Mutations in a minibinder against a rubredoxin-like protein

The target is a rubredoxin-like domain-containing protein from Bacteroidota, possibly a single domain of it: MVTPHYTEEYYCTKCKESKNRFDVDKTWICPVCGSYVHIRIITEDKDQACIRILPKDLKPDDYILMNRNDQYRQIFAVKELDDKIQLNVEKYGSWRIPKNMYVLKLIGGWYIKKAGGKL

The starting design is a minibinder of 67 residues: HAFLRIIAGMSPEDAFDWFIDMIYRRRLARRLARGGSEEEEAYPYEEMTEEEEEDQDAFWAWEAANQ

Co-folded model of the target and the binder:
Amino acid sequence: MVTPHYTEEYYCTKCKESKNRFDVDKTWICPVCGSYVHIRIITEDKDQACIRILPKDLKPDDYILMNRNDQYRQIFAVKELDDKIQLNVEKYGSWRIPKNMYVLKLIGGWYIKKAGGKL
Amino acid sequence: HAFLRIIAGMSPEDAFDWFIDMIYRRRLARRLARGGSEEEEAYPYEEMTEEEEEDQDAFWAWEAANQ
């Protein structure tokens, strides 16, 4: 497998601040205001905004990224099982994951110009 | 769990992507063998097999051991 060219940048829209991964990577919420950290997903063909959320908070019609080198896939159902959450995923099938495993959910295209960025 | 040999030496992120893709490729092969196609929307409800559940459990254990 070829390692994808994949970058994440982290931003709190309410505080209007970039965040370091280390400061947010346990809960994926801003430690100052508690809102979801917006994650800029940058690849050769992506520049989009996501959040990381727990699977119980996903809803039908949400789009997720299962694989860094994959396309976003629509969730058609979310089902709570005893020890896992089952997601029914577009063109993939059932995916049963731990309840504490964060999932990338697409929220839109990236919308914040990079401060000081030229090019 | 033969895939454990394949992912040995990968970073956790690379191993995860590889594992998700491996499951996808196996499921796609089953769909095509049934006369289906990748474009068919009915596939969101394809159930996990017992083998896939066992492979996922083995992967989670490998990931925990390699943190």

The site comprises the target's loop from M66 to D70, strand residues such as F76 and N88, and the stretch from K91 to M101. The binder covers it with helix 2, helix 3 and the loop between them. Every structure, gain, loss and neutral effect described here is a computational estimate, not a measurement. Each candidate is made from the running best and compared with it.

The first candidate combines E to Q at position 13 with M to Q at position 48, which is expected to lower affinity for the target. Binder Q13 hydrogen-bonds to target R68, which E13 only grazes. In the loop, Q48 still rests on target R96 but trades packing against S94 for a backbone hydrogen bond. Binder D17 loses its backbone bond to target N67. Either mutation could be responsible.

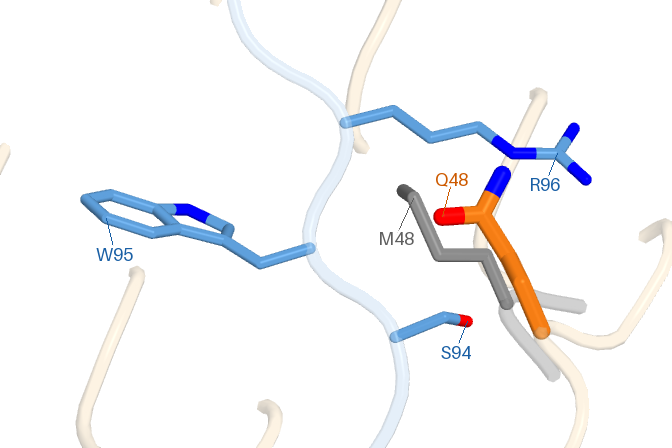
M to Q at position 48 beside target S94, W95 and R96, with the old side chain gray, the new one orange and target residues blue. Here and below, any dashes link polar atoms that lie close in one sampled model; the text goes by what most predictions agree on, which may be fewer bonds.

For E to Q at position 13 with R to A at position 31, predicted affinity sinks below the running best. Binder Q13 packs against target R68, A31 gives up a faint contact with target K91 and Y92, and binder D17 loses its bond to the R68 backbone. Both candidates remove a negative charge near R68, a plausible but untested common cause.

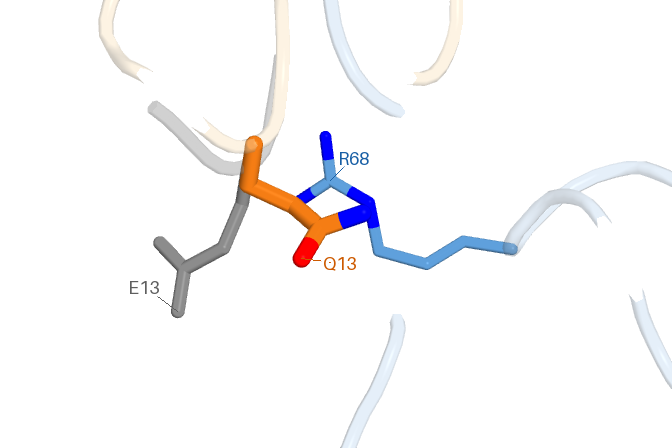
E to Q at position 13, with target R68.

Introducing Y to S at position 43 and D to E at position 57 is predicted to raise binding. Binder S43, like the tyrosine, only brushes target Y92 and G93, while E57 in helix 3 keeps the salt bridge to target K84. Binder P44 gains a backbone hydrogen bond to target N88, so the loop may sit better, though neither mutation can be credited alone. Both are carried forward.

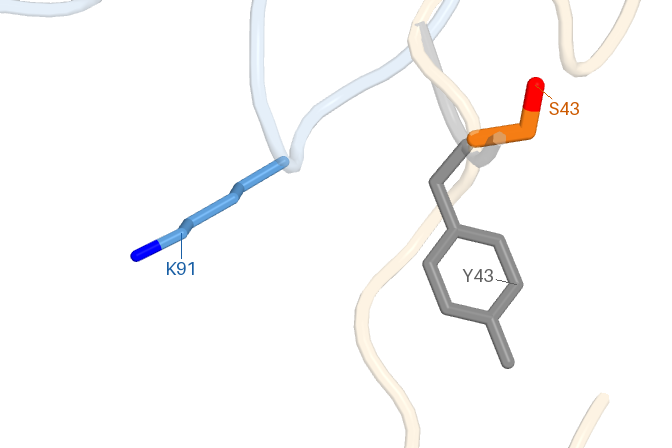
Y to S at position 43, with target K91.

With Y to R at position 24 and E to Q at position 53, the modelled complex seems about as tightly bound. Binder R24 in helix 2 still lies against target Y92 but brings its charge near target R73. Binder Q53 reduces a salt bridge with target R96 to a hydrogen bond. The effects may be small or may cancel, and the running best stands.

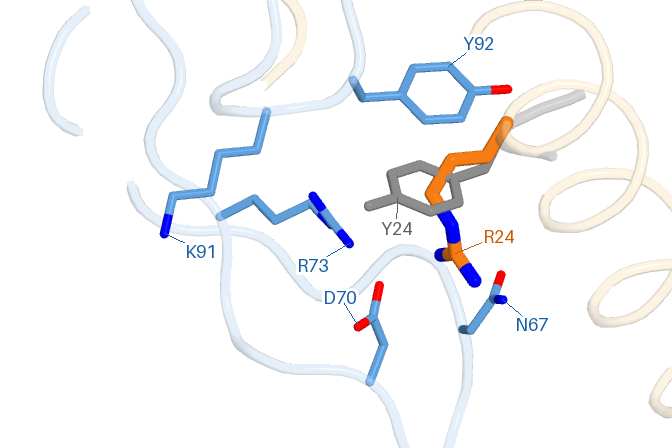
Y to R at position 24 among target N67, D70, R73 and Y92.

Y to K at position 24 in the binder is expected to raise affinity. The lysine retains the packing against target Y92 and adds a salt bridge to D70 and a hydrogen bond to N67. Binder F16, I20 and D21 also engage N67, while D17 lets go of it. These gains apparently outweigh the nearby positive charge of target R73, and the arginine variant makes no such bridge. K24 joins the running best.

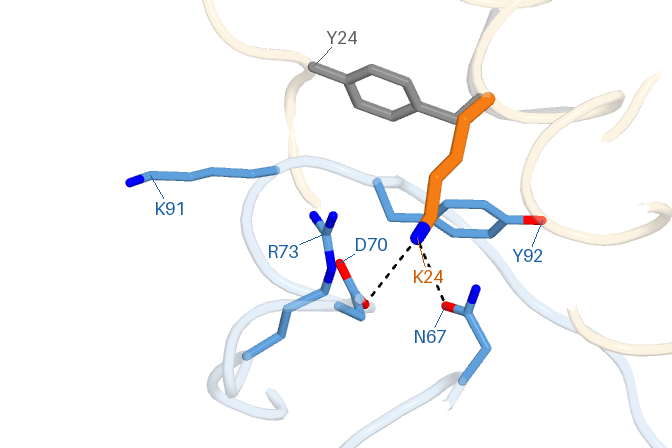
Y to K at position 24 among target N67, D70, R73 and Y92.

The predicted affinity of the variant with P to L at position 44 falls far below the running best. In the binder's loop, proline packs against target F76 and bonds through its backbone to N88, whereas leucine finds no stable contact. Neighbouring E41 and Y45 also come away from target K91 and N88, suggesting that the proline ring shapes the whole segment.

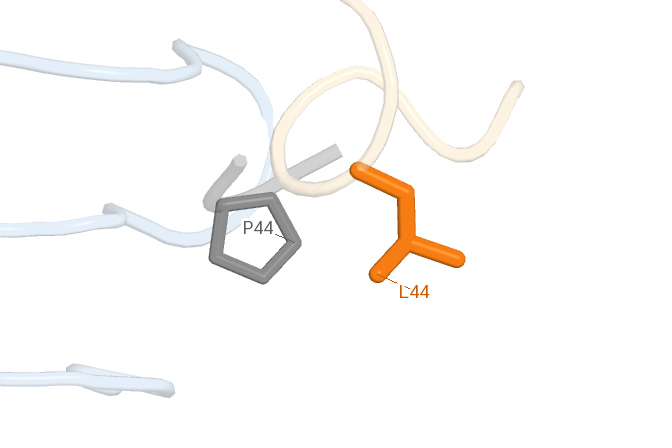
P to L at position 44, with the old binder laid onto the new pose and no target residue close enough to draw.

Introducing I to V at position 23 is predicted to leave binding essentially intact. The shorter side chain in helix 2 still reaches target Y92, so the extra carbon appears dispensable, even though binder F16 slips off target W95. The running best keeps I23.

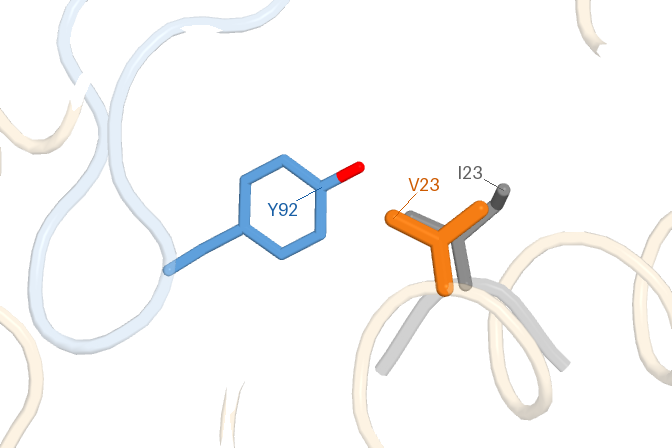
I to V at position 23, with target Y92.

With P to I at position 44, the modelled complex seems much more loosely bound. Isoleucine preserves the contacts with target F76 and N88 and adds V89, so its own contacts do not explain the result. As with leucine, binder Y45 leaves target N88. Proline's constraint on the backbone probably matters more than hydrophobic bulk.

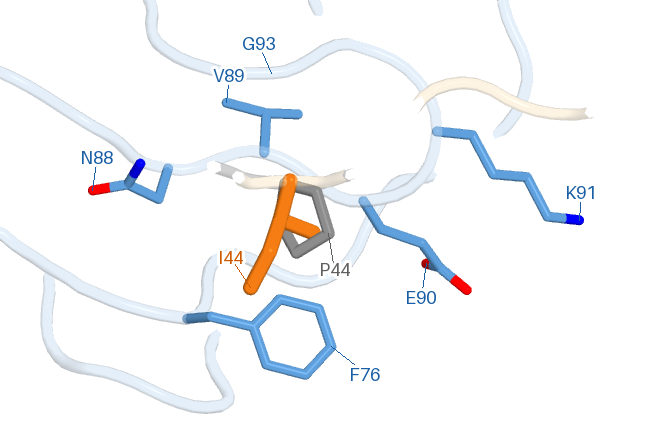
P to I at position 44 beside target F76, N88 and V89.

E to A at position 41 in the binder is expected to leave affinity about the same. Alanine packs against target K91 just as glutamate does, which suggests that this loop position needs neither the length nor the negative charge. The mutation is not kept.

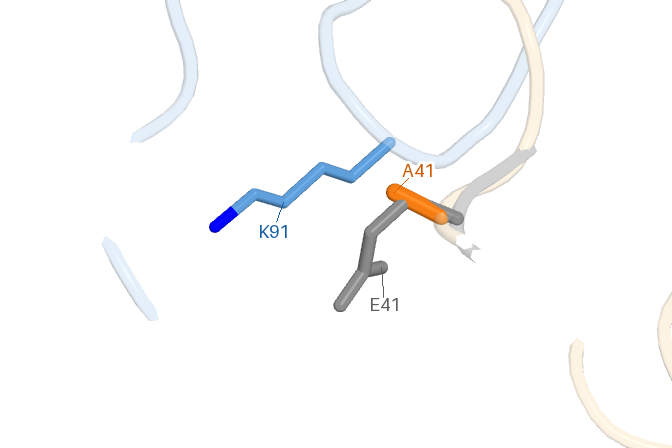
E to A at position 41, with target K91.

For Y to F at position 45, predicted affinity stays level with the running best. Either ring in the binder's loop lies against target F76 and N88, so the hydroxyl appears to contribute little. Y45 remains.

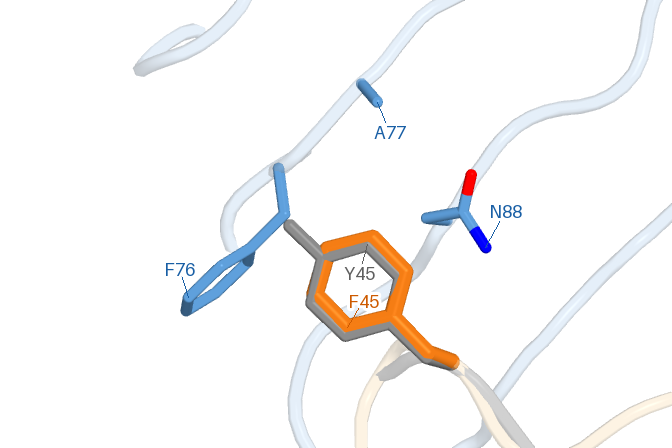
Y to F at position 45 beside target F76, A77 and N88.

Introducing K to S at position 24 and A to W at position 42 is predicted to lower binding sharply. Serine still touches target Y92 but loses the bonds to D70 and N67, and binder F16, I20 and D21 withdraw from N67. In the loop, W42 keeps alanine's contact with target K91 but not with Y92. Undoing the lysine's network is a likely cost, and the bulky tryptophan may add to it.

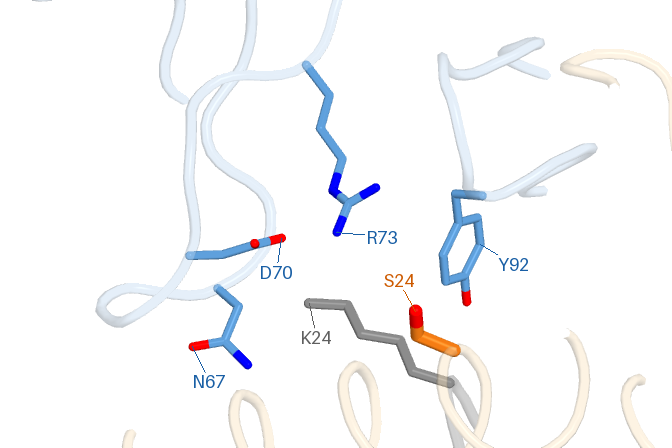
K to S at position 24 among target N67, D70, R73 and Y92.

With P to E at position 44 and Y to E at position 45, the modelled complex seems far looser. Binder E44 packs against target F76, N88 and V89 but lacks the backbone bond to N88, and E45 leaves F76 and only skims the surface. The pair replaces a rigid residue and an aromatic one with flexible acids, probably a poor match for the nonpolar F76.

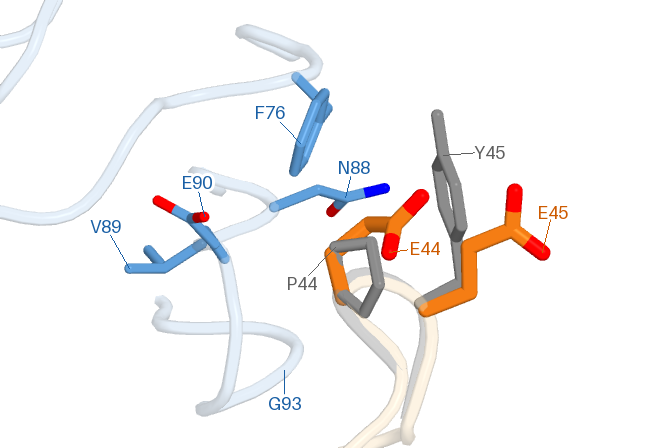
P to E at position 44 and Y to E at position 45 beside target F76, N88 and V89.

E to R at position 13 and I to K at position 20 in the binder are expected to lower affinity greatly, and the binder can no longer be placed reliably. In the running best, I20 packs against target N67 and W95, and E13 lies near target R21 and R68. A charge on that packing surface or repulsion from the arginines could be the cause, but new contacts cannot be read.

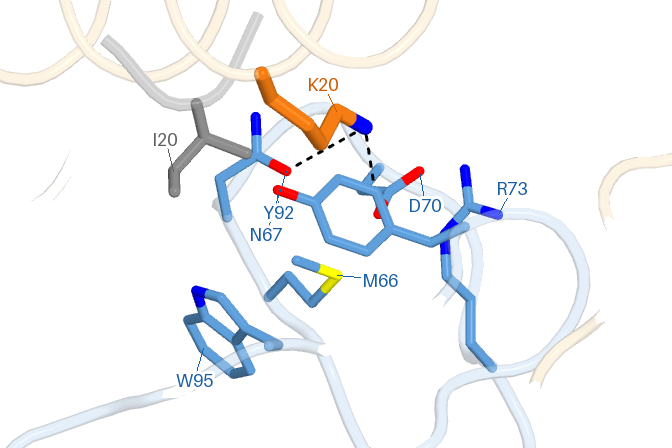
I to K at position 20 among target M66, N67, Y92 and W95.

For G to A at position 36 with M to P at position 48, predicted affinity rises above the running best. Neither residue at position 36 holds a contact with the target. Binder P48 rests only on target R96, whereas methionine also reaches S94 and W95. However, binder S43 gains a backbone-to-backbone bond with target G93, and I20 regains packing on target M66. Both mutations restrict the backbone and may help to set the loop's shape. They are carried forward together.

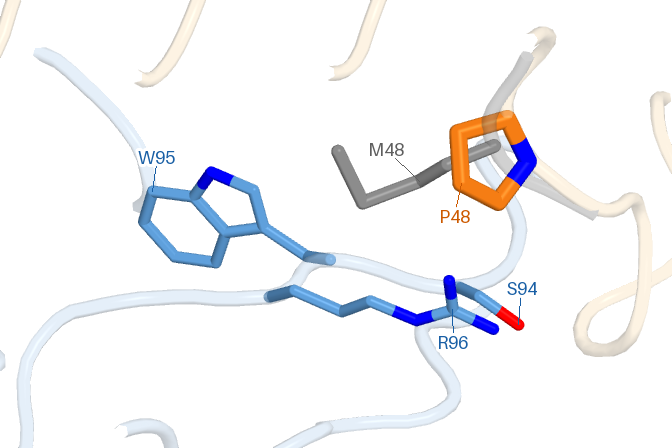
M to P at position 48 beside target S94, W95 and R96.

Introducing E to D at position 47 and E to R at position 52 is predicted to weaken binding greatly. The shorter binder D47 keeps the salt bridge to target R96 but loses the hydrogen bond to S94. In helix 3, R52 gives up a marginal contact with target Y92. These small changes hardly explain so large a drop, and the charge reversal near a basic surface may contribute.

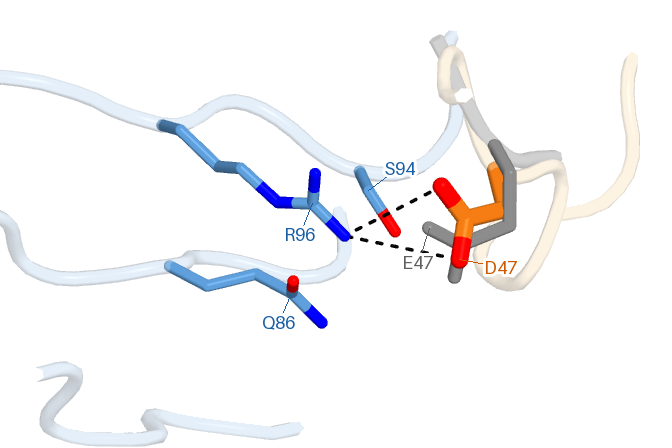
E to D at position 47 beside target Q86, S94 and R96.

With D to Q at position 21 and E to K at position 41, the complex is predicted to be much looser, and its arrangement is uncertain. Binder D21 hydrogen-bonds to target N67 and N69 in the running best, and E41 lies against target K91. Since alanine is tolerated at position 41, losing that acid is an unlikely cause. Adding a positive charge there, or disturbing the D21 bonds, is more plausible.

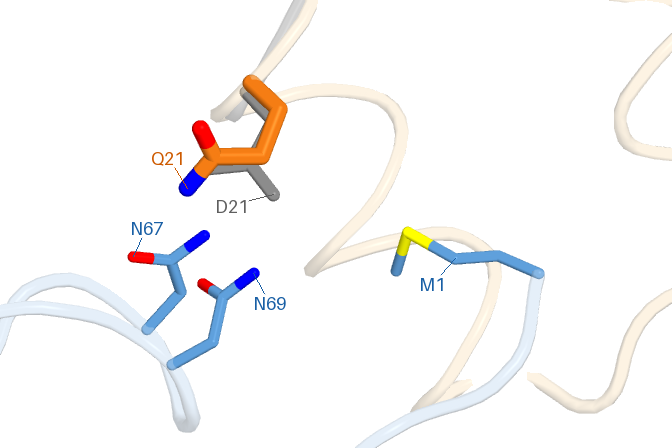
D to Q at position 21, laid onto the earlier design's pose, with target M1, N67 and N69.

D to Y at position 17 and Y to N at position 45 in the binder are expected to lower affinity substantially. Y17 packs against target M1, N67 and R68 but forfeits the salt bridge and backbone-directed hydrogen bond to R68, although binder E13 picks up a bridge there. N45 hydrogen-bonds to target N88 instead of packing against it, and binder P44 loses its bond to N88. Both regions are disturbed, so the cost cannot be divided.

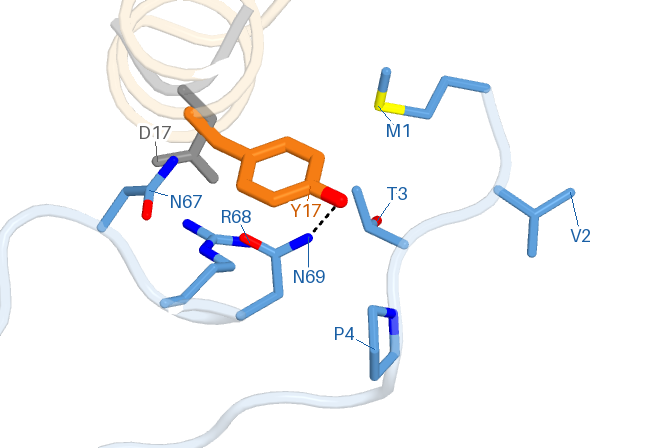
D to Y at position 17 beside target M1, N67, R68 and N69.

For E to R at position 41 with E to P at position 52, predicted affinity sinks far below the running best, and no dependable binding pose emerges. Arginine would again set a positive charge beside target K91. Binder E52 only grazes target Y92, but proline could distort helix 3. Neither explanation is isolated.

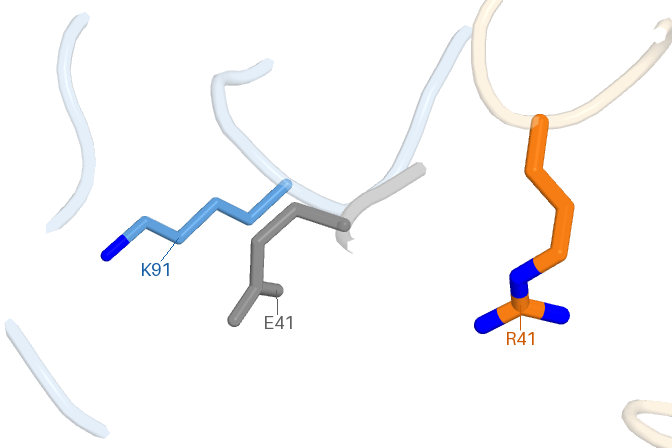
E to R at position 41, laid onto the earlier design's pose, with target K91.

The best design overall carries K24, A36, S43, P48 and E57, and is predicted to bind far better than the start, with a confidently modelled interface: HAFLRIIAGMSPEDAFDWFIDMIKRRRLARRLARGASEEEEASPYEEPTEEEEEDQEAFWAWEAANQ

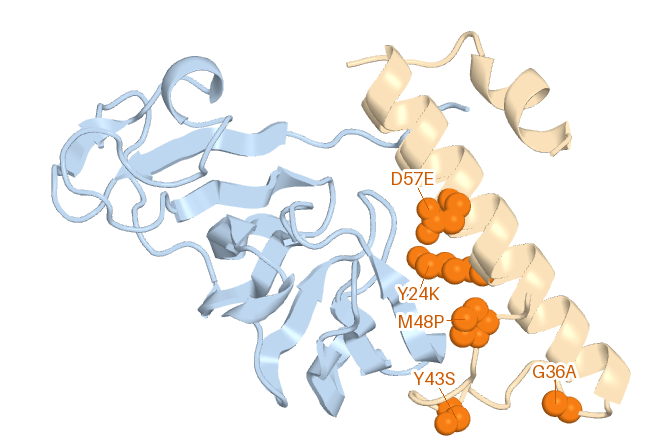
The final complex, with the target pale blue, the binder pale orange and side chains that differ from the start as orange spheres.

On helix 2 of the binder, the predictions favor acids at positions 14 and 17 facing target R68, aspartate at 21 for target N67 and N69, and lysine at 24 to reach target D70. Nonpolar F16 and I20 supply packing, a branched residue at 23 covers target Y92, and R27 bonds to the target backbone at Y92 and S94.

In the binder's loop, they favor proline at 44 against target F76 and an aromatic ring at 45 against N88, with S43 and E46 pairing backbones with target G93 and S94. Proline at 48 and serine at 43 are supported only alongside their partner mutations. Binder E47 and E53 face target R96, E57 faces K84, and W60 covers I97, P98 and M101.

Above all, the predictions argue against replacing P44. On the weaker evidence of paired mutations, they also disfavor positive charge at binder positions 13, 20, 41 and 52, loss of the acids at 17 and 21, serine at 24, and nonaromatic residues at 45.